# Editing a minibinder against ribosomal protein bL21c

The target is large ribosomal subunit protein bL21c.

Target sequence: MLYAIIEASGKQLWIEPGFFYDLNRIEANPGDSIFFERVLLVKNNEEILVGNPCLSRVKVEATVLRHLRAKKVLVYKMKPKKGTRLKQGHRQDLTRIMINSIHINNKVVTK

Starting binder: HLSDLEALDTAIEHYFDVEEPPSRELLRPVLRIAARLARRVSPPDQEAVREMMAAVEREAARPEPDWDRVGQGLNGLLGRLELALLAREAAEAQ

Backbone model:
């Protein structure tokens, strides 16, 4: 079992190679490789590495897939005062990234 | 093609949003769209995608499926297809 917990945009994310995740907008182009260097924890089979707070020898490689906007969060202001429903169309700019691999000591860890 | 990717993304969201128990019948439309997209990627990527689709079907066909693992498989499938289409578009631009 291979996974890591990273910190990105003030949030902690559980990530695994081979999966995609939607993060707050990252200034990068589709097809670009990026690295997440704020890695808090890595589990590699029976070995668990825990950072203090980060693991300096660990980074996570990802590919930017595309930019998208989150679905609208419909905030229904249902009749607490009046019978009016209010839709608030705020959409977060997101970047979809694909986790390629976890690197420990500059070496790719295989599953 | 981006519109087909958005169709797959939407189909996966619908699969998770329905108030029915997970089932192979609910997967069928998702896998149908994925198969259509797979024909648009390079042959090595097609084979990888087919293997991923087969793995999802095998898990769903078990007597007691791990539906979390099925859901993870759908995420991986969508990401793999997005990456494959991105790589093909980059090659065609050269």
């Amino acid at each position: 079992m291979l996974y890591a917990i990273i910190e990105a945009s003030g949030k902690q994310l559980w990530i695994e190679p081979g999966f995609f995740y939607d993060l707050n907008r990252i200034e990068a182009n589709p097809g670009d490789s990026i690295f997440f260097e704020r890695v808090l924890l890595v589990k590699n089979n029976e070995e668990i590495l825990v950072g203090n707070p980060c693991l300096s020898r660990v980074k996570v490689e990802a590919t930017v897939l595309r930019h998208l906007r989150a679905k609208k969060v419909l905030v229904y202001k249902m009749k607490p005062k009046k019978g009016t429903r209010l839709k608030q169309g705020h959409r977060q700019d997101l970047t979809r990234i694909m986790i390629n691999s976890i690197h420990i000591n500059n070496k790719v860890v295989t599953k | 093609h981006l519109s087909d990717l958005e169709a797959l993304d939407t189909a996966i969201e619908h699969y998770f949003d329905v108030e029915e128990p997970p089932s192979r019948e609910l997967l069928r439309p998702v896998l149908r769209i994925a198969a259509r997209l797979a024909r648009r990627v390079s042959p090595p990527d097609q084979e990888a995608v087919r293997e991923m689709m087969a793995a999802v079907e095998r898990e769903a066909a078990r007597p007691e499926p791990d539906w979390d693992r099925v859901g993870q498989g759908l995420n991986g499938l969508l990401g793999r297809l997005e990456l494959a289409l991105l790589a093909r578009e980059a090659a065609e631009a050269q």

All structures and binding changes here are computed predictions, not observations.

## Trial 1: Q72M and L83Y

Both edits fall on binder helix 4, where Gln72 rests against target Phe19 and Leu83 against target Thr63 and Leu65. The variant is predicted to bind more weakly than its parent, the best design so far, and is dropped. It cannot be placed reliably on the target. Tyrosine may be too bulky, but either edit could be responsible.

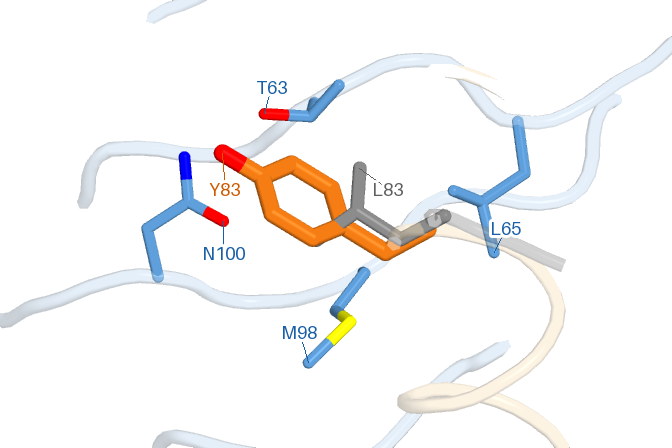
L83Y near target Thr63 and Leu65, with the old side chain gray, the new one orange and target residues blue. Dashes in these pictures mark polar contacts in a single prediction; the text goes by what most predictions agree on, which may be fewer bonds.

## Trial 2: G79K

Binder Gly79, on helix 4, only grazes target Phe20, Leu65 and Met98. The predicted verdict on G79K is worse binding, so glycine stays. No dependable binding position emerges. A long, charged lysine probably fits poorly against this hydrophobic patch.

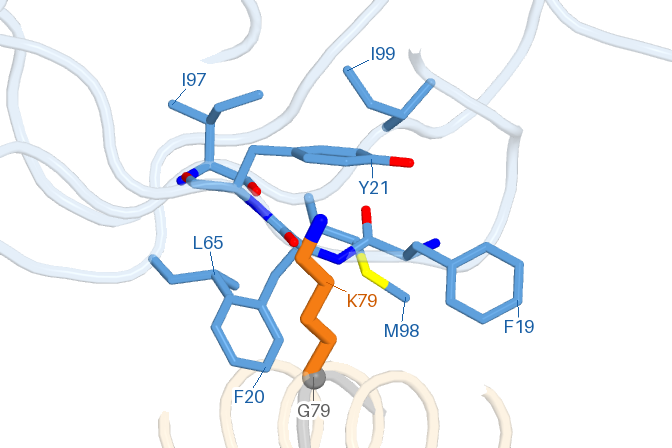
G79K overlaid on the parent's pose, near target Phe20, Leu65 and Met98.

## Trial 3: E13D and L86A

Binder Glu13, on helix 1, forms a salt bridge with target Lys71, while Leu86, on helix 4, nestles against target Pro30, Gly31 and Leu65. Predicted affinity goes down, and both edits are discarded. The complex's geometry is uncertain. Shorter side chains may fail to reach their partners, though the two effects cannot be separated.

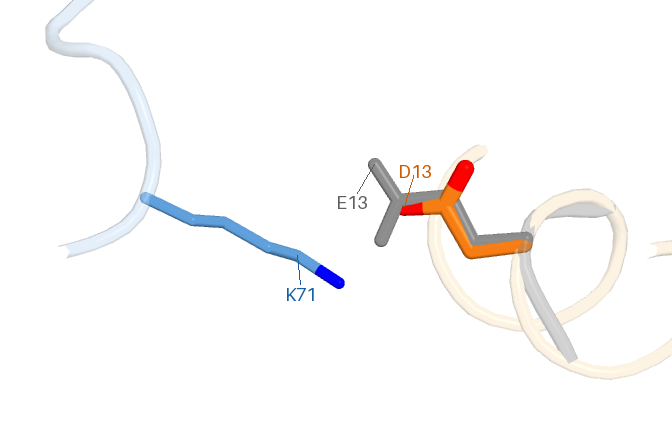
E13D overlaid on the parent's pose, beside target Lys71.

## Trial 4: G79I

Binder Gly79, lightly brushing target Phe20, Leu65 and Met98, now becomes isoleucine. Carrying G79I, the modelled complex appears less stable than the parent, which stands. Again there is no trustworthy placement. Since charged and hydrophobic replacements both lose, lack of room is the likely problem.

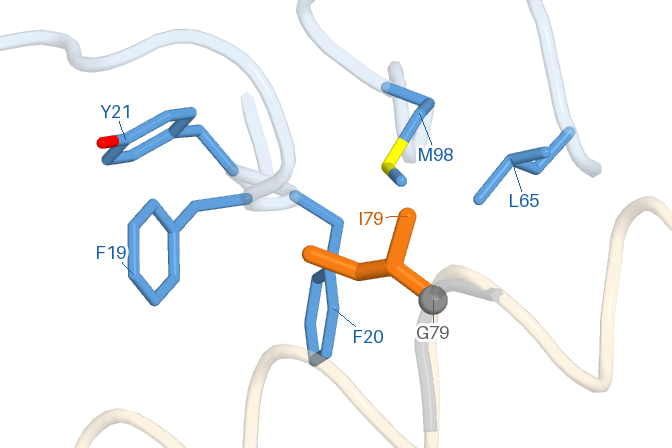
G79I overlaid on the parent's pose, near target Phe20, Leu65 and Met98.

## Trial 5: Q72R

Binder Gln72, which lies against target Phe19, becomes arginine. The Q72R variant is predicted to be a stronger binder and becomes the parent. Arg72 keeps the Phe19 contact. Its flat, positive tip may suit both the aromatic ring and the target's nearby Glu16.

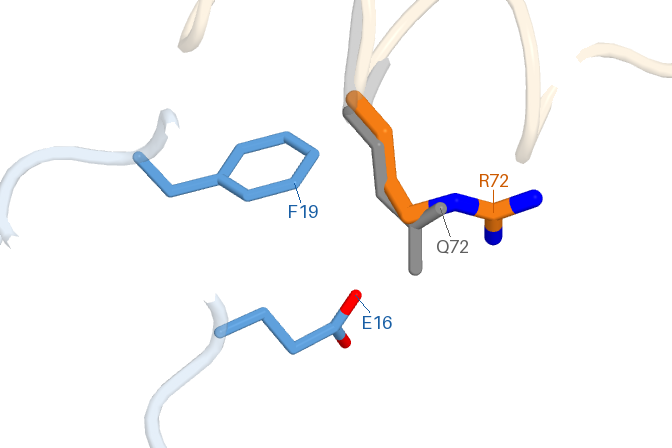
Q72R with target Glu16 and Phe19.

## Trial 6: R72V

Valine replaces the binder's new Arg72, next to target Phe19. The computed verdict is worse binding, so arginine stays. Val72 still touches the ring, suggesting that contact alone is not enough and that arginine's reach or charge matters.

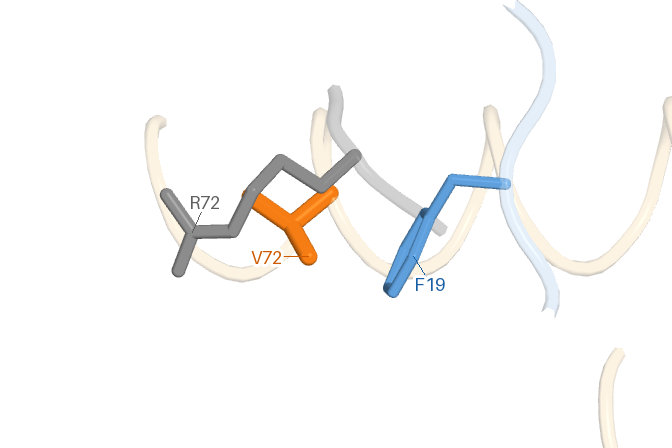
R72V beside target Phe19, with the parent overlaid on the new pose.

## Trial 7: D9V

Binder Asp9, on helix 1, makes salt bridges with target Arg66 and Arg96. With D9V, predicted affinity falls sharply, and the edit is rejected. The variant has no reliable docked arrangement. Valine cannot pair with either arginine, so the binder probably loses an electrostatic anchor.

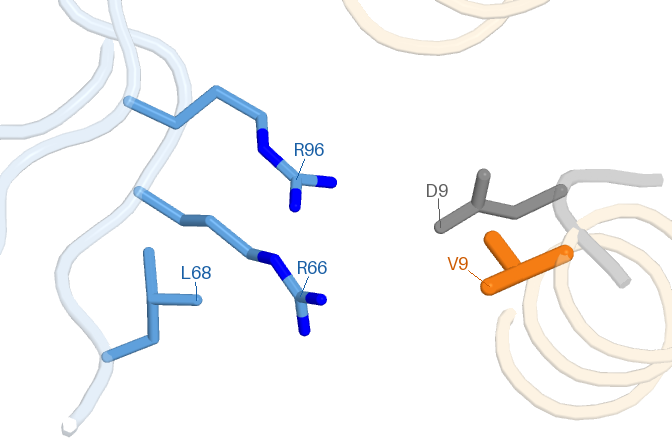
D9V with target Arg66, Leu68 and Arg96.

## Trial 8: D9E

The same binder aspartate, paired with target Arg66 and Arg96, becomes glutamate. Carrying D9E, the modelled complex appears far less stable than the parent, so Asp9 stays. Placement is again uncertain. Glutamate keeps the charge but adds a methylene, which suggests that this site is sensitive to length as well.

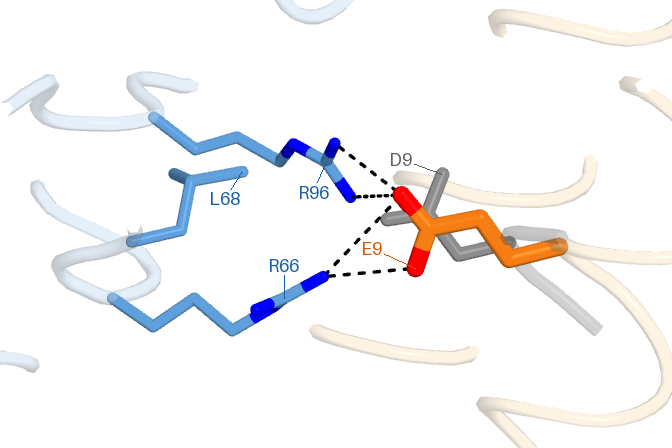
D9E with target Arg66, Leu68 and Arg96.

## Trial 9: L83R

Binder Leu83, against target Thr63 and Leu65, becomes arginine. This variant is expected to bind more strongly than the parent and replaces it.

Arg83 lies along target Thr63 and Met98 and hydrogen-bonds to Asn100. Binder Glu82 settles against target Arg66 but loses its salt bridge to Arg96. Arginine likely works because its stem covers nonpolar surface while its tip reaches a polar partner.

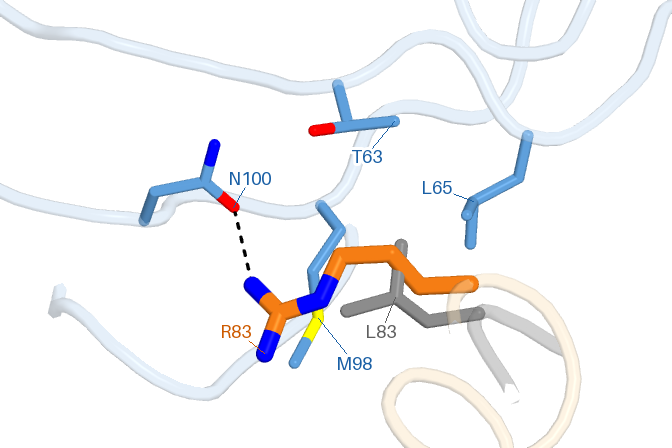
L83R with target Thr63, Leu65, Met98 and Asn100.

## Trial 10: L8I and R24V

Neither binder Leu8, on helix 1, nor Arg24, on helix 2, consistently touches the target. The predicted verdict is greatly improved binding, and both edits join the parent.

The new residues make no lasting contact either. Elsewhere, binder Asp9 closes against target Arg66, and binder Ile12 against target Phe20. The binder loses Glu13's salt bridge to Lys71, Leu78's contact with Phe20 and Glu82's packing against Arg66. The helices may settle differently, but these contacts do not explain so large a gain, and neither edit can be credited alone.

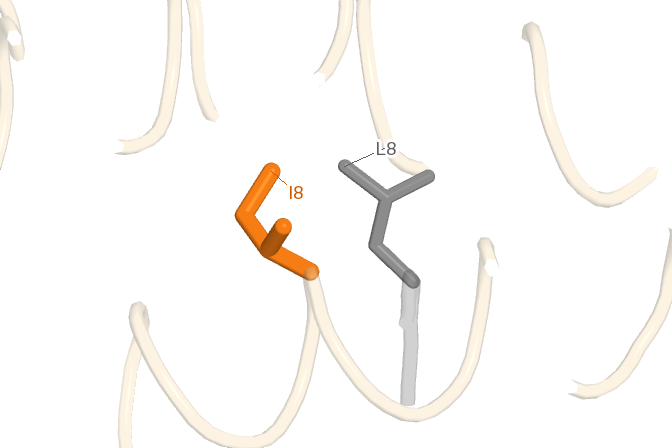
L8I, with the parent overlaid on the new pose and no target residue close enough to draw.

## Trial 11: I12E

Binder Ile12, on helix 1, leans on target Phe20 and Arg96. Predicted affinity drops steeply with I12E, so isoleucine stays.

Glu12 forms salt bridges with target Arg66 and Arg96, and others appear elsewhere, while binder Leu86 leaves target Pro30 and Gly31. The added charge pairs apparently cannot repay the lost hydrophobic packing and the cost of stripping water from a carboxylate.

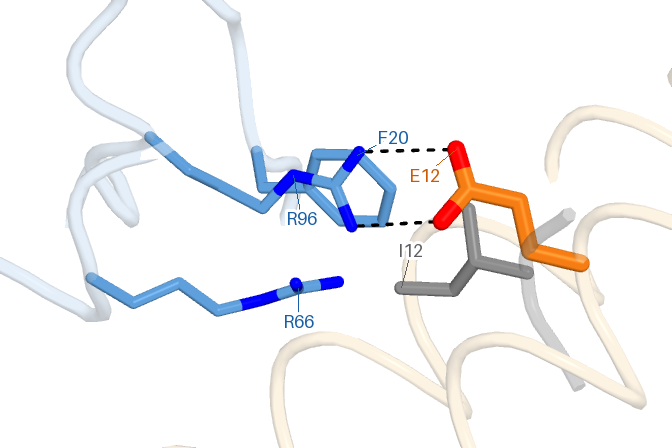
I12E with target Phe20, Arg66 and Arg96.

## Trial 12: P29R

Binder Pro29, on helix 2, has no persistent target contact. Carrying P29R, the modelled complex appears about as stable as the parent, which is retained. Arg29 also stays off the interface. Binder Glu13 and Glu82 gain contacts with target Lys71 and Arg66 respectively, and Asp9 loses its packing against Arg66, seemingly to little net effect.

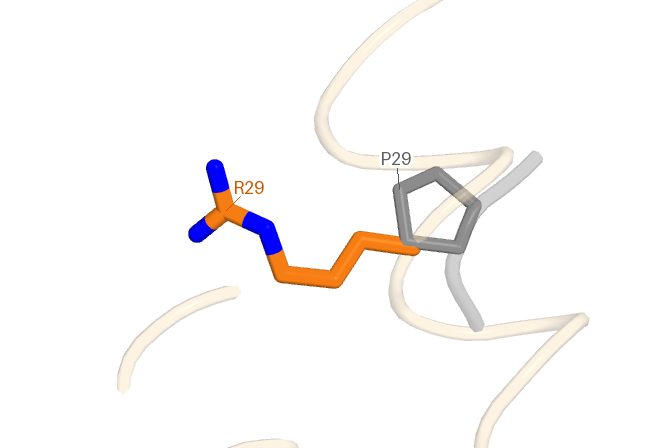
P29R, with no target residue close enough to draw.

## Trial 13: L5S and L26T

Binder Leu5, on helix 1, and Leu26, on helix 2, both lack a regular target partner. The variant is predicted to bind more weakly than the parent and is dropped.

Ser5 gains hydrogen bonds to target Arg66, Thr26 stays clear, and binder Asp17 and Glu82 gain salt bridges. These contacts do not explain the loss. Perhaps trading leucines for small polar residues loosens the binder's own fold.

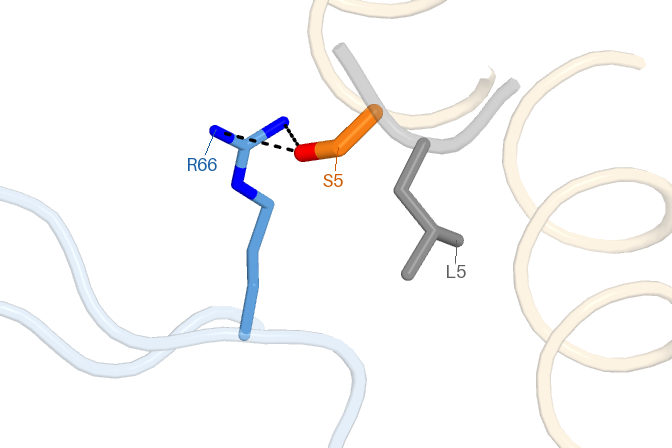
L5S beside target Arg66.

## Trial 14: I12E and F16R

On binder helix 1, Ile12 touches target Phe20 and Arg96, while Phe16 has no sustained target contact. The computed verdict is worse binding, and neither edit is kept.

Glu12 pairs with target Arg96 but approaches negative Asp22, and binder Arg16 sits near positive Arg96. Repulsion may contribute, yet the loss is milder than with I12E alone. The missing Phe20 contact is a plausible cause common to both.

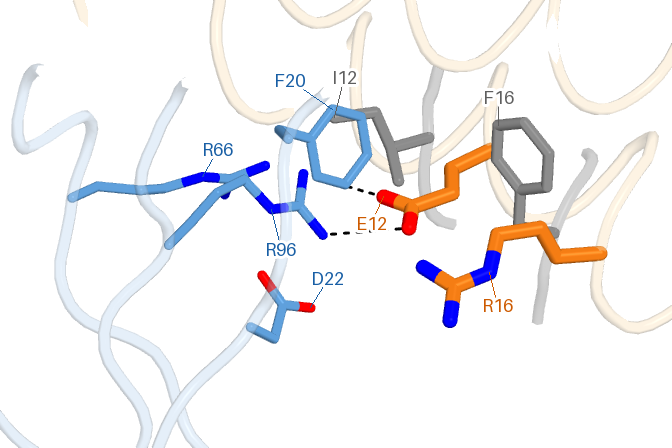
I12E and F16R with target Phe20, Asp22, Arg66 and Arg96.

## Trial 15: I12V and N75D

Binder Ile12 contacts target Phe20 and Arg96. Binder Asn75, on helix 4, sits against target Phe19 and Phe20 and hydrogen-bonds to the Phe20 backbone. Predicted affinity goes far down, so the parent stands.

No convincing bound arrangement results. Valine offers less surface, and aspartate lacks asparagine's hydrogen-bond donor, so either could contribute.

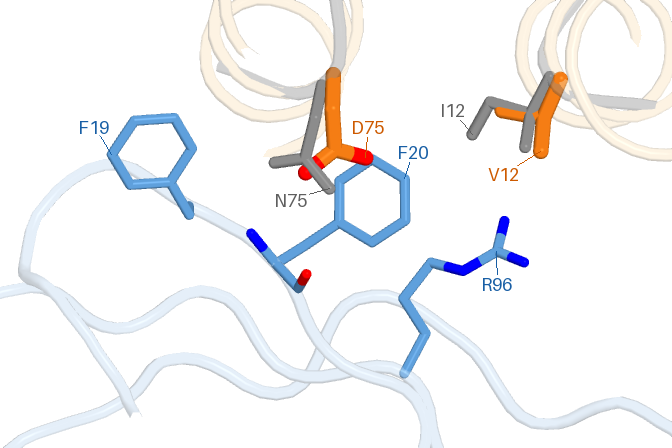
N75D and I12V overlaid on the parent's pose, near target Phe19, Phe20 and Arg96.

## Trial 16: R83Q

Binder Arg83 runs along target Thr63 and Met98 and hydrogen-bonds to Asn100. Carrying R83Q, the modelled complex appears much less stable than the parent, so arginine stays.

Gln83 hydrogen-bonds to target Thr63 and Asn100 and touches Leu65 and Met98. These reasonable contacts leave the loss unexplained, though arginine's length or charge may matter.

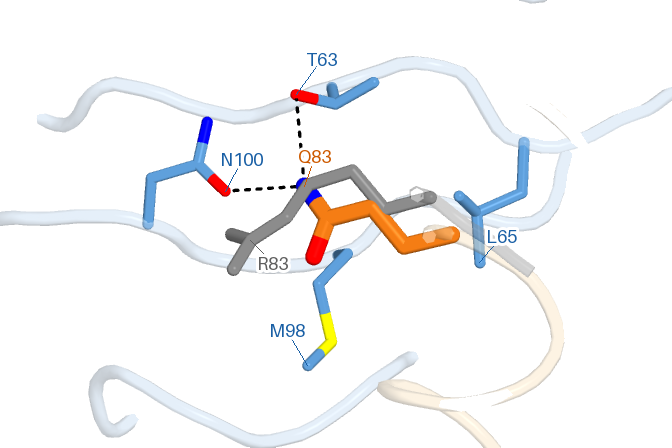
R83Q with target Thr63, Leu65, Met98 and Asn100.

## Trial 17: R83W

Tryptophan replaces binder Arg83, the partner of target Thr63, Met98 and Asn100. The variant is predicted to be a far weaker binder and is discarded.

Trp83 covers target Thr63, Leu65 and Met98 without bonding to Asn100, and binder Leu86 loses touch with target Gly31. A broad, rigid ring probably fits less well than a flexible, charged chain.

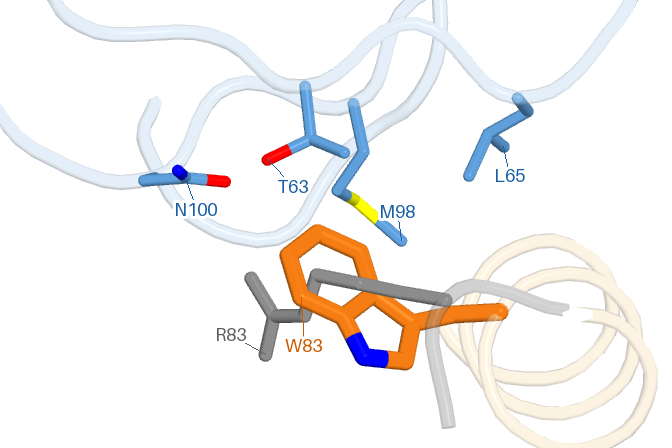
R83W with target Thr63, Leu65, Met98 and Asn100.

## Trial 18: N75L

Binder Asn75, touching target Phe19 and Phe20 and bonded to the latter's backbone, becomes leucine. The predicted verdict is much worse binding, so asparagine stays. Similarly sized Leu75 contacts both phenylalanines but cannot make the hydrogen bond, which points to that bond as an important anchor.

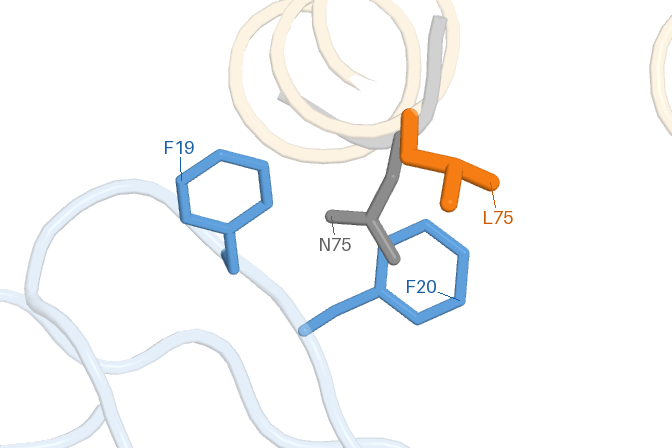
N75L with target Phe19 and Phe20.

## The best design

The best design comes from trial 10 and carries L8I, R24V, Q72R and L83R. It is predicted to bind far better than the starting binder, through a confidently modelled interface.

Final sequence: HLSDLEAIDTAIEHYFDVEEPPSVELLRPVLRIAARLARRVSPPDQEAVREMMAAVEREAARPEPDWDRVGRGLNGLLGRLERALLAREAAEAQ

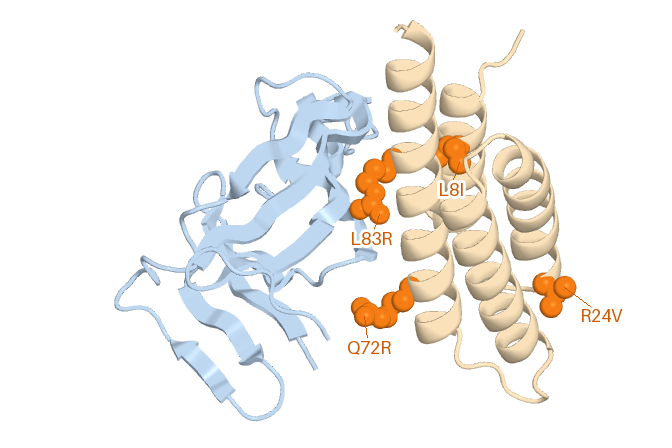
The whole final complex, with the target pale blue, the binder pale orange and side chains changed from the start as orange spheres.

## What this target wants from a binder

On binder helix 1, the predictions favor a short acid, Asp9, paired with target Arg66 and Arg96, and hydrophobic Ile12 against target Phe20 and Arg96. The Ile8 and Val24 pair is also favored, apparently indirectly.

On helix 4, they favor Asn75 for its hydrogen bond to the target's Phe20 backbone, along with long, positive side chains at 72 and 83. In the final model, Arg72 touches target Phe19 and forms a salt bridge with Glu16, while Arg83 spans target Thr63, Met98 and Asn100. Binder Glu82 and Leu86 flank target Leu65, though neither is tested alone.

The predictions argue against bulk at binder position 79, valine or glutamate at 9, an acid at 12, valine at 72, leucine at 75, and glutamine or tryptophan at 83. They favor preserving this fit over simply adding salt bridges or hydrogen bonds.